Q: What surface of the target does this binder cover?

A: The target is a Streptomyces 8-oxo-dGTP diphosphatase. The 64-residue minibinder lies along one of its exposed strands and covers neighbouring loops and part of a helix. Every structure and every effect on binding here comes from a computer prediction, not a measurement.

Q: Here is the target sequence: MPKPGSKHVAPSTASVMRTGRNRLAAAVVLHEGRVLLVRRSYRERFLPGVWGVPSGKLEPGELPEDAVLRELKEETGLSGEIIGTGGERTFISQWNGVTVENRQRNFLIRPLSLAVALPEPDQEYRWVPVEELDGFGLDDHNLGTIRQSLPHRTAGPRA

And the starting binder, our first baseline: MSRRKRRVKIARAHDPRIVAVFVDQLSDDRIRVLYWYNEEGKMYRRDTTIEELEASGEFEVIEE

Structure prediction before any mutation:
Amino acid sequence: MPKPGSKHVAPSTASVMRTGRNRLAAAVVLHEGRVLLVRRSYRERFLPGVWGVPSGKLEPGELPEDAVLRELKEETGLSGEIIGTGGERTFISQWNGVTVENRQRNFLIRPLSLAVALPEPDQEYRWVPVEELDGFGLDDHNLGTIRQSLPHRTAGPRA
Amino acid sequence: MSRRKRRVKIARAHDPRIVAVFVDQLSDDRIRVLYWYNEEGKMYRRDTTIEELEASGEFEVIEE
Repeated sequence: MPKPGSKHVAPSTASVMRTGRNRLAAAVVLHEGRVLLVRRSYRERFLPGVWGVPSGKLEPGELPEDAVLRELKEETGLSGEIIGTGGERTFISQWNGVTVENRQRNFLIRPLSLAVALPEPDQEYRWVPVEELDGFGLDDHNLGTIRQSLPHRTAGPRA
Repeated sequence: MSRRKRRVKIARAHDPRIVAVFVDQLSDDRIRVLYWYNEEGKMYRRDTTIEELEASGEFEVIEE
């Protein structure tokens, strides 16, 4: 029986009443045809062990461009340079009767160094060739984030 | 359906074990619904139409 944080599980009675919004920024880091993916720690309460791009919440008053570089540094130790934008994606998260609409701004980033340092010892990272992303087992939200941000994002829909 | 423009941005799952729901537009009338059970660490996918999703009763479609 999953129990996130200190909240009890009672979403059927209160989930509609507890709505909110987050602004997020996601970093699609591209180096020599490869995208940086990071796996969440297995100790995370939310989505443990899931691979994705570095991302996080904007702080109050923070520009999305500043947020994405801050989150990249915090999560991977990398500094980067924004070289493009991947628009926006939205999704719902729901936990303990709280429903949150997440609006994620996407950025294409060139890394200024390659020395990845992850904050938790059980995390992993991989530089995955763009042409191998479909076979990596990455979820379609992260795939969509990457595809919207790559320089040739219109090449995705072939059929 | 609302009288507003019908622009499906996201969907909310009625099953409280689902912790995240993502929606992608695949074409003019098809969407991909991705949902996540936190305990399993697995992403599930449903490619469907908006009408079929609403008729299933499993998700509430949320519009802009």

Binder I62, on strand 5, has no lasting target contact. Would I62R hurt the binder's grip?

A: No, predicted binding holds steady. Arginine finds no regular partner either, and the baseline stays.

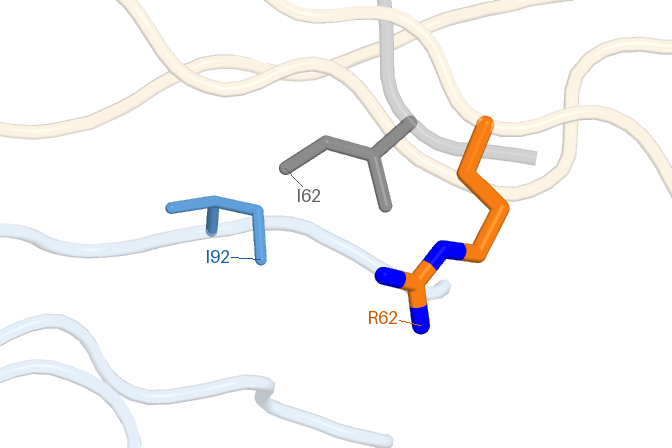
Binder I62R near target I92, with the old side chain gray, the new one orange and target residues blue. In every panel, a dashed line is a polar contact in that particular model; a bond that most other predictions lack is treated as absent in the text.

Q: Binder V19, on strand 2, rests against target F46 and W95 and pairs backbones with Q94. Would V19L leave binding unaffected?

A: No, predicted binding drops. Leucine keeps those contacts and binder A20 reaches target F46, but binder N38 loses its hydrogen bonds to the backbone of target R45 and L47. The longer side chain may unsettle the fit against that loop.

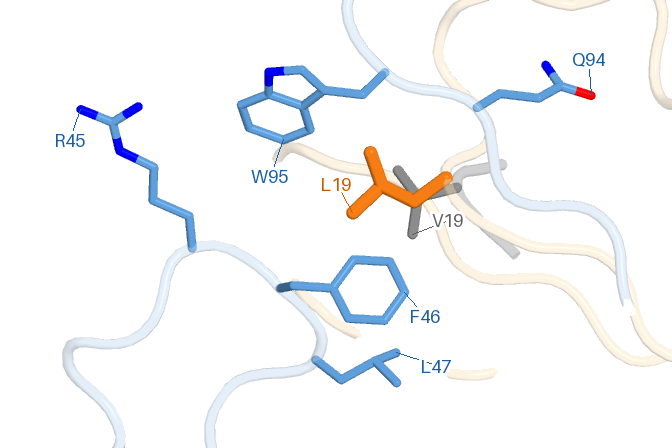
Binder V19L among target F46, Q94 and W95.

Q: Does an aromatic ring there, V19Y, improve recognition?

A: No, modelled recognition worsens. Tyrosine keeps the same partners, but the binder shifts position. Compact, strand-favoring valine seems to fit better than either larger residue.

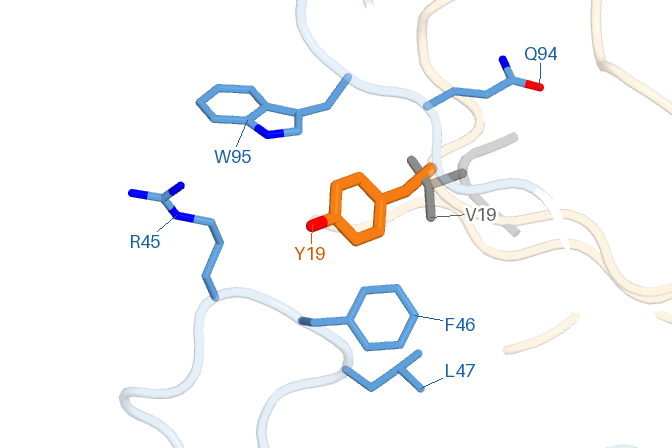
Binder V19Y among target F46, Q94 and W95.

Q: Binder loop residue I18 hydrogen-bonds through its backbone to target Q94. Would I18Q hurt the grip?

A: Yes, it is predicted to weaken binding. That bond survives and binder A20 meets target F46, but binder W36 leaves target D139. Isoleucine may help shape the loop.

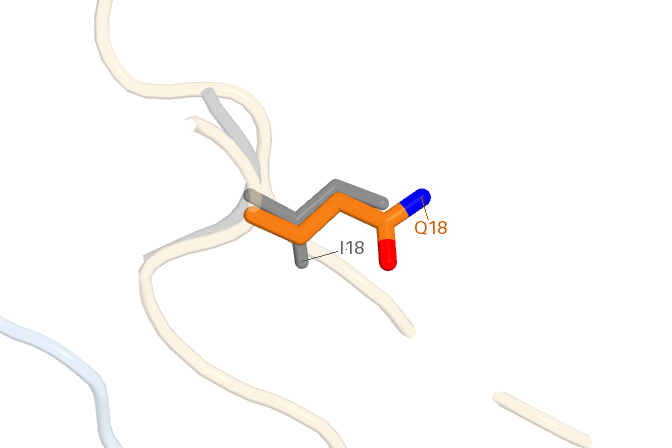
Binder I18Q, with no target residue close enough to draw.

Q: Binder E39, in a loop, has no consistent target partner. Is it true that E39D leaves binding unaffected?

A: Yes, essentially, in the prediction. Aspartate keeps the charge and also stays unengaged. The starting design remains the baseline.

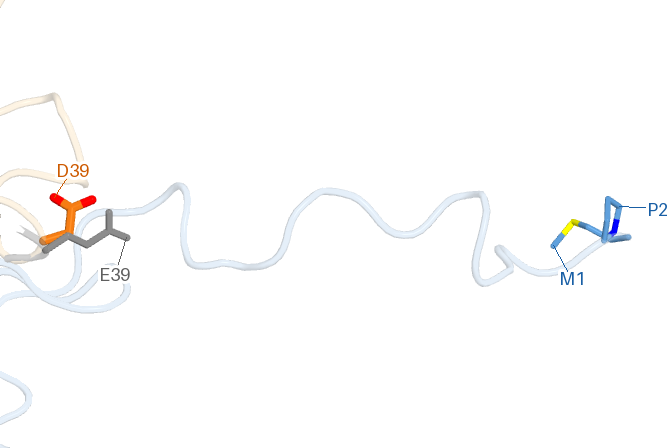
Binder E39D with target M1 and P2.

Q: Binder I10, on strand 1, lies against target T90, I92 and E101. Does I10A improve recognition?

A: Yes, predicted recognition improves greatly, and this design becomes the baseline. Alanine touches only target I92, while binder K9 now reaches target T90. Removing bulk probably lets the strand settle more comfortably.

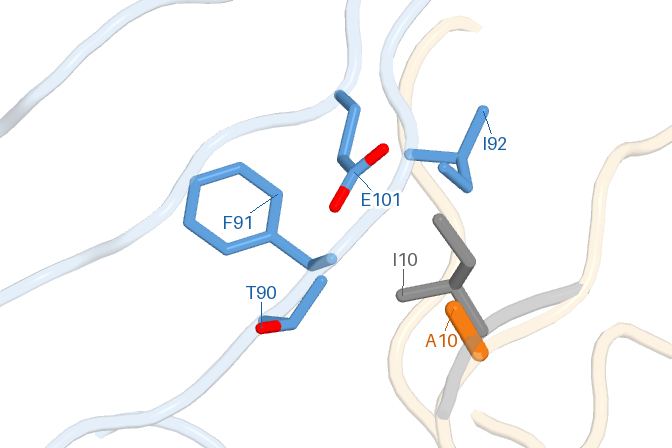
Binder I10A beside target T90, I92 and E101.

Q: In this baseline, binder loop residue N38 leans on target W95. Would N38D loosen the grip?

A: Yes, computed binding weakens. Aspartate only grazes target R45 and W95. Despite some new packing elsewhere, binder R45 loses its salt bridge to target D140, and binder D24 sits near that like charge. The added acid may disturb the wider charge pairing.

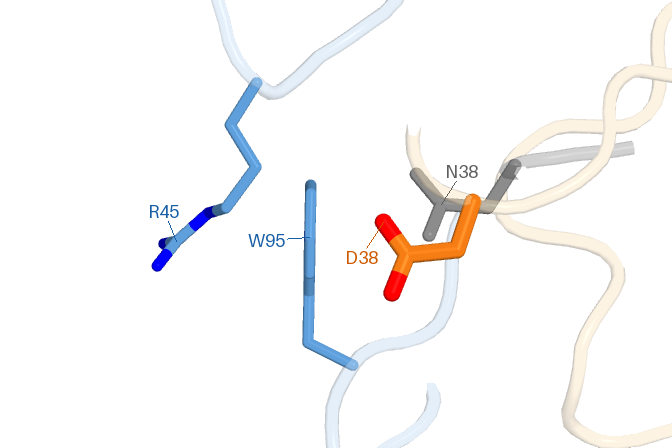
Binder N38D near target R45 and W95.

Q: Binder F22, on strand 2, nestles against target F91 and H141. Would binding be unaffected by F22P?

A: No, predicted binding falls sharply. Proline still touches both, but binder R12 loses target T99. Proline lacks an aromatic face and a backbone NH, so it probably packs less well and distorts the strand.

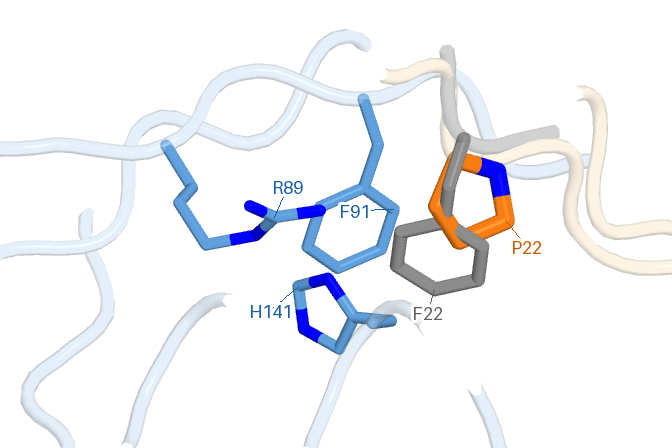
Binder F22P with target R89, F91 and H141.

Q: Binder R32, on strand 3, forms a salt bridge with target D140. Does R32Y give better recognition?

A: No, recognition is expected to worsen. Tyrosine makes no stable contact, and binder R45 also loses its bridge to D140. This acidic site appears to favor positive partners.

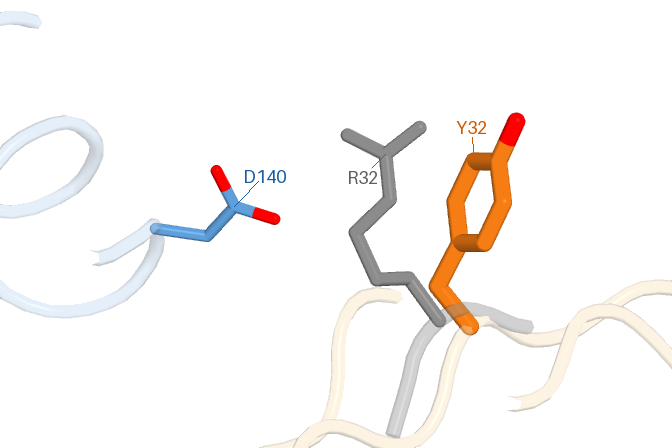
Binder R32Y near target D140.

Q: Binder D24, on strand 2, makes a salt bridge with target R89. Would D24I hurt the grip?

A: Yes, predicted binding is far weaker. Isoleucine merely brushes R89, likely leaving that charge without a partner.

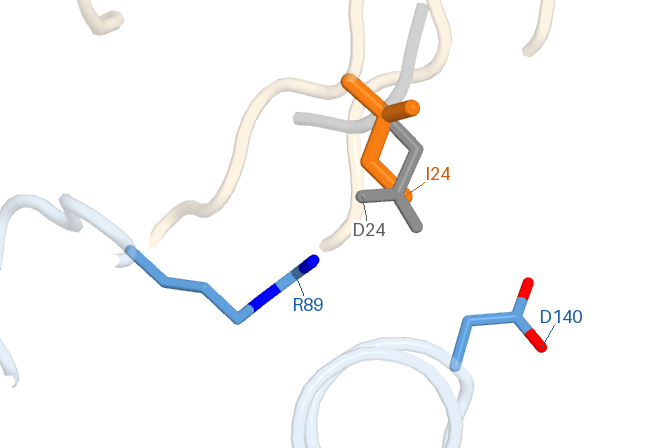
Binder D24I with target R89 and D140.

Q: Binder A13, on strand 1, makes a backbone hydrogen bond to target Q94. Would A13I leave binding unchanged?

A: No, modelled binding drops steeply. Isoleucine presses against target I92 and Q94, but the hydrogen bond goes, and binder R12 loses target I92 and T99. There seems to be little room for bulk here.

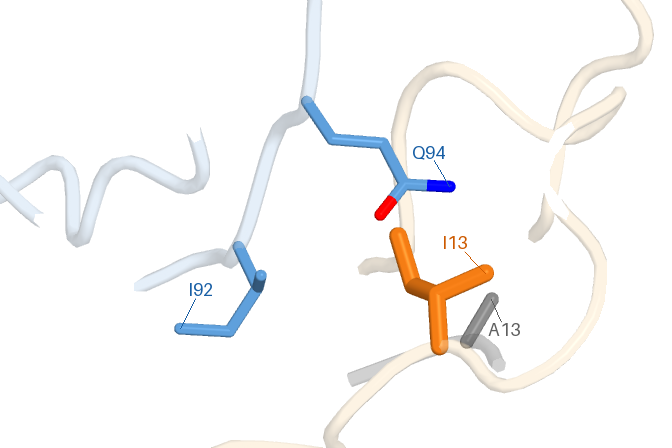
Binder A13I beside target I92 and Q94.

Q: Binder Y37, on strand 3, has no persistent contact with the target. Does Y37D improve recognition?

A: Yes, predicted recognition improves, so Y37D joins I10A in the baseline. Aspartate has no steady partner either, but binder A20, L34 and W36 gain packing against target F46, D139 and P48, respectively. The effect looks indirect, and its cause is unclear, since the first two contacts also appear with N38D.

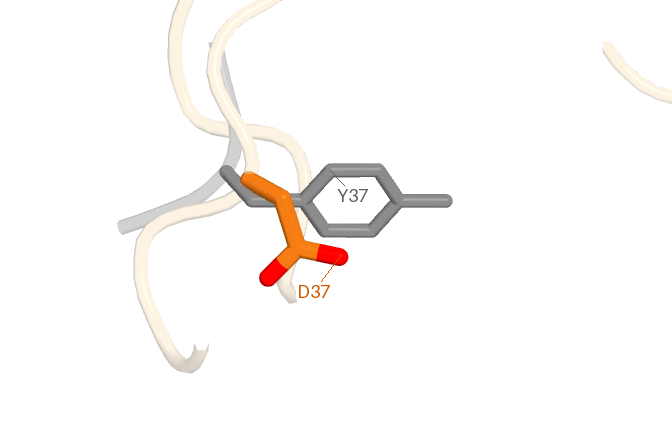
Binder Y37D, with no target residue near enough to show.

Q: Back at binder I18, whose backbone bonds to target Q94, would I18V weaken the grip?

A: No, binding is expected to hold, and the baseline stays. The bond persists, as it does with glutamine, so the difference may lie in keeping a branched, nonpolar side chain in the loop.

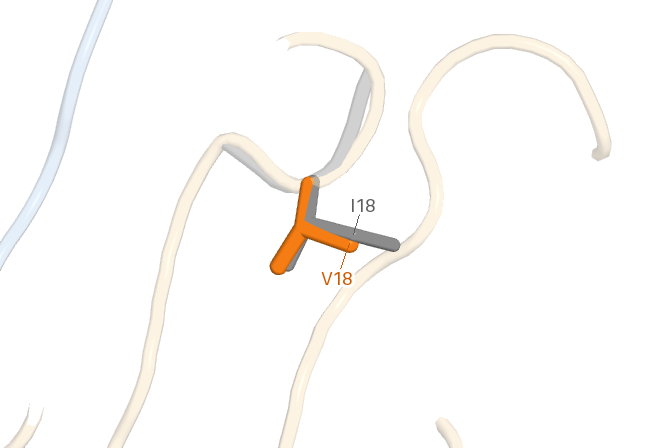
Binder I18V, with no target residue within drawing range.

Q: Binder A13 also has its backbone bond to target Q94. Is binding unaffected by A13M?

A: No, computed binding drops, although that bond remains and binder N38 gains one to the backbone of target R45. The contacts don't explain the decline, but both replacements suggest a preference for a small residue.

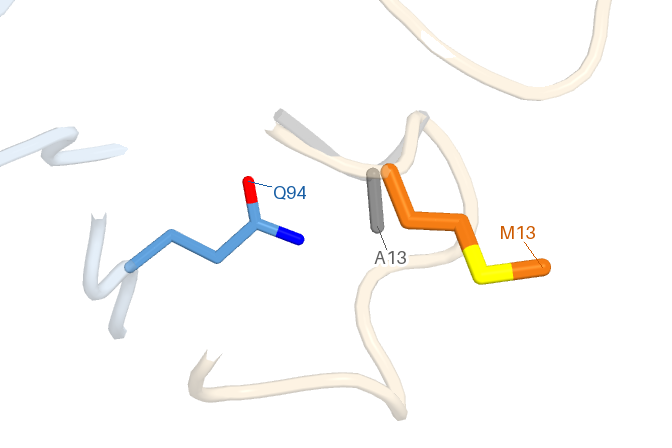
Binder A13M beside target Q94.

Q: Binder I62 now rests on target I92. Does I62V improve recognition?

A: No, predicted recognition is about the same, and the baseline keeps isoleucine. Valine scarcely reaches I92, suggesting that this contact contributes little.

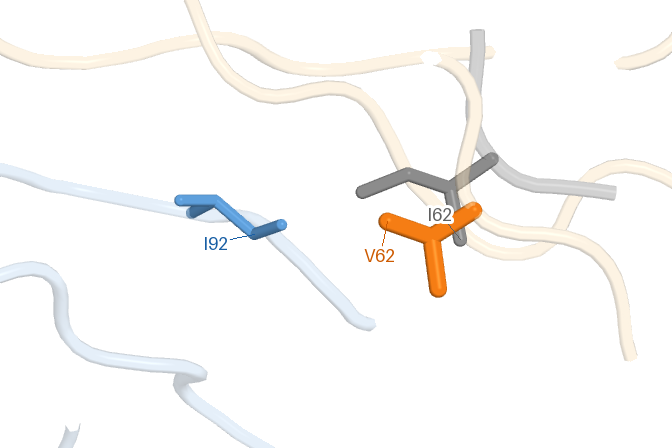
Binder I62V near target I92.

Q: Would D24M, at the binder's salt bridge to target R89, hurt the grip?

A: Yes, modelled binding weakens. Methionine only skims target R89 and D140, and binder L34 loses target D139. A flexible side chain apparently cannot stand in for the charge.

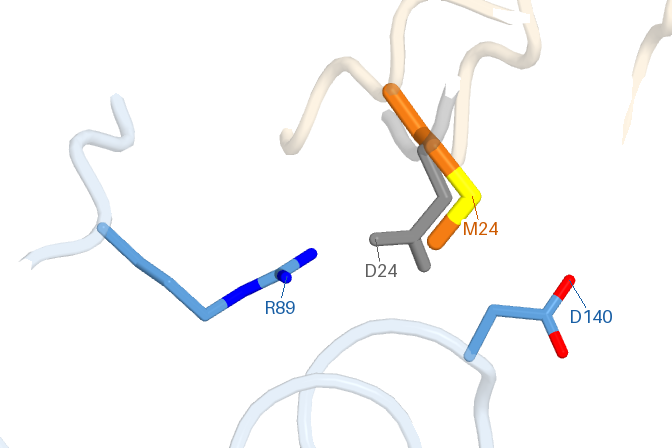
Binder D24M with target R89 and D140.

Q: Would a polar replacement at that same bridge, D24T, leave binding unaffected?

A: No, predicted binding drops. Threonine hydrogen-bonds to target R89, but like isoleucine and methionine it is neutral, which points to the negative charge as what matters.

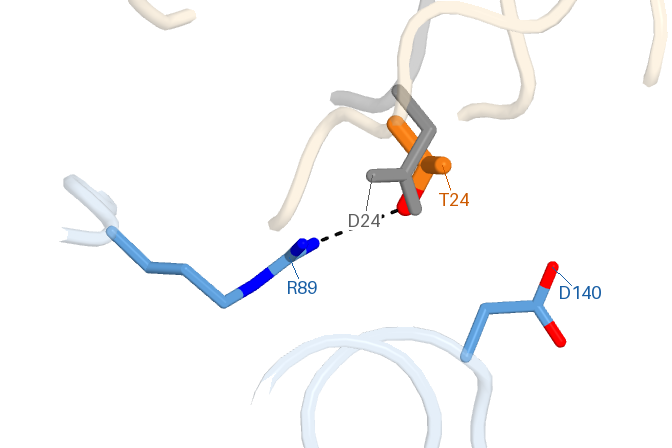
Binder D24T with target R89 and D140.

Q: Binder L34, on strand 3, sits against target D139, D140 and H141. Does L34W improve recognition?

A: No, computed recognition worsens. Tryptophan keeps both aspartate contacts and hydrogen-bonds to D140, but loses H141. Binder R45's bridge to target D140 breaks, and binder D24 comes near that acid. The large ring probably disrupts more than its new bond repays.

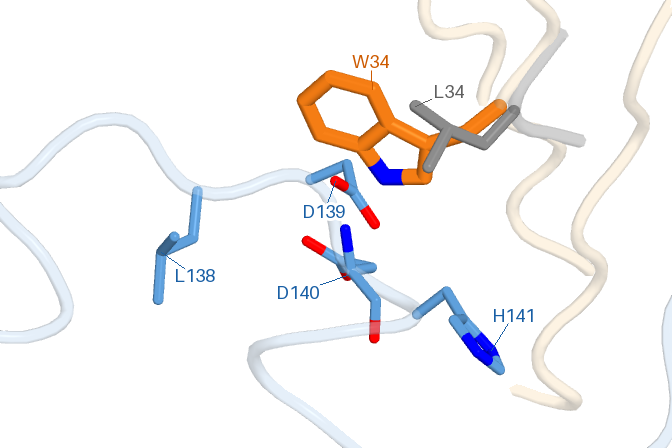
Binder L34W against target D139, D140 and H141.

Q: Which design comes out best overall?

A: The one carrying I10A and Y37D. It is predicted to bind far better than the start, with a confidently modelled interface. Its sequence is: MSRRKRRVKAARAHDPRIVAVFVDQLSDDRIRVLYWDNEEGKMYRRDTTIEELEASGEFEVIEE

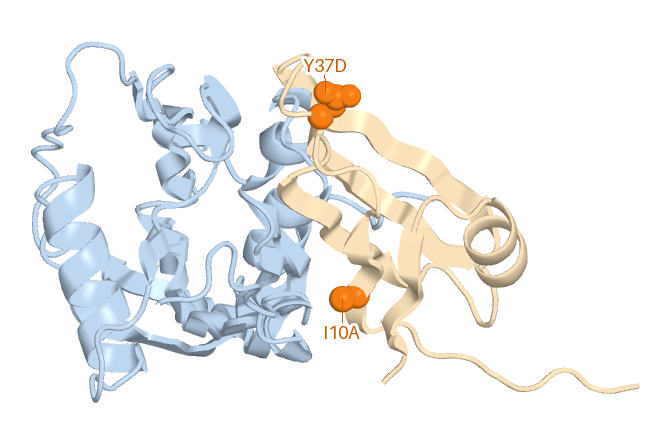
The final complex, with the target pale blue, the binder pale orange and the side chains from I10A and Y37D as orange spheres.

Q: What does this target want from a binder?

A: The predictions favor a strand pairing, with the backbones of binder V19 and V21 bonded to target Q94 and I92. Nonpolar side chains surround it: compact valine at binder 19 against target W95, aromatic F22 against target F91 and H141, and medium-sized L34 against target D139 to H141. Binder W36 covers target L47, P48 and V50, though no replacement tests it.

They also favor matched charges, with binder D24 facing target R89 and binder R32 and R45 facing target D140. On the binder, alanine is preferred at 10 and 13, isoleucine or valine at 18, and aspartate over tyrosine at 37, while 39 and 62 tolerate the replacements tried.

They argue against extra bulk at binder 10, 13, 19 or 34, proline at 22, an acid at 38, and removing the charge at 24 or 32. A side chain that touches more of the target does not necessarily give better predicted binding.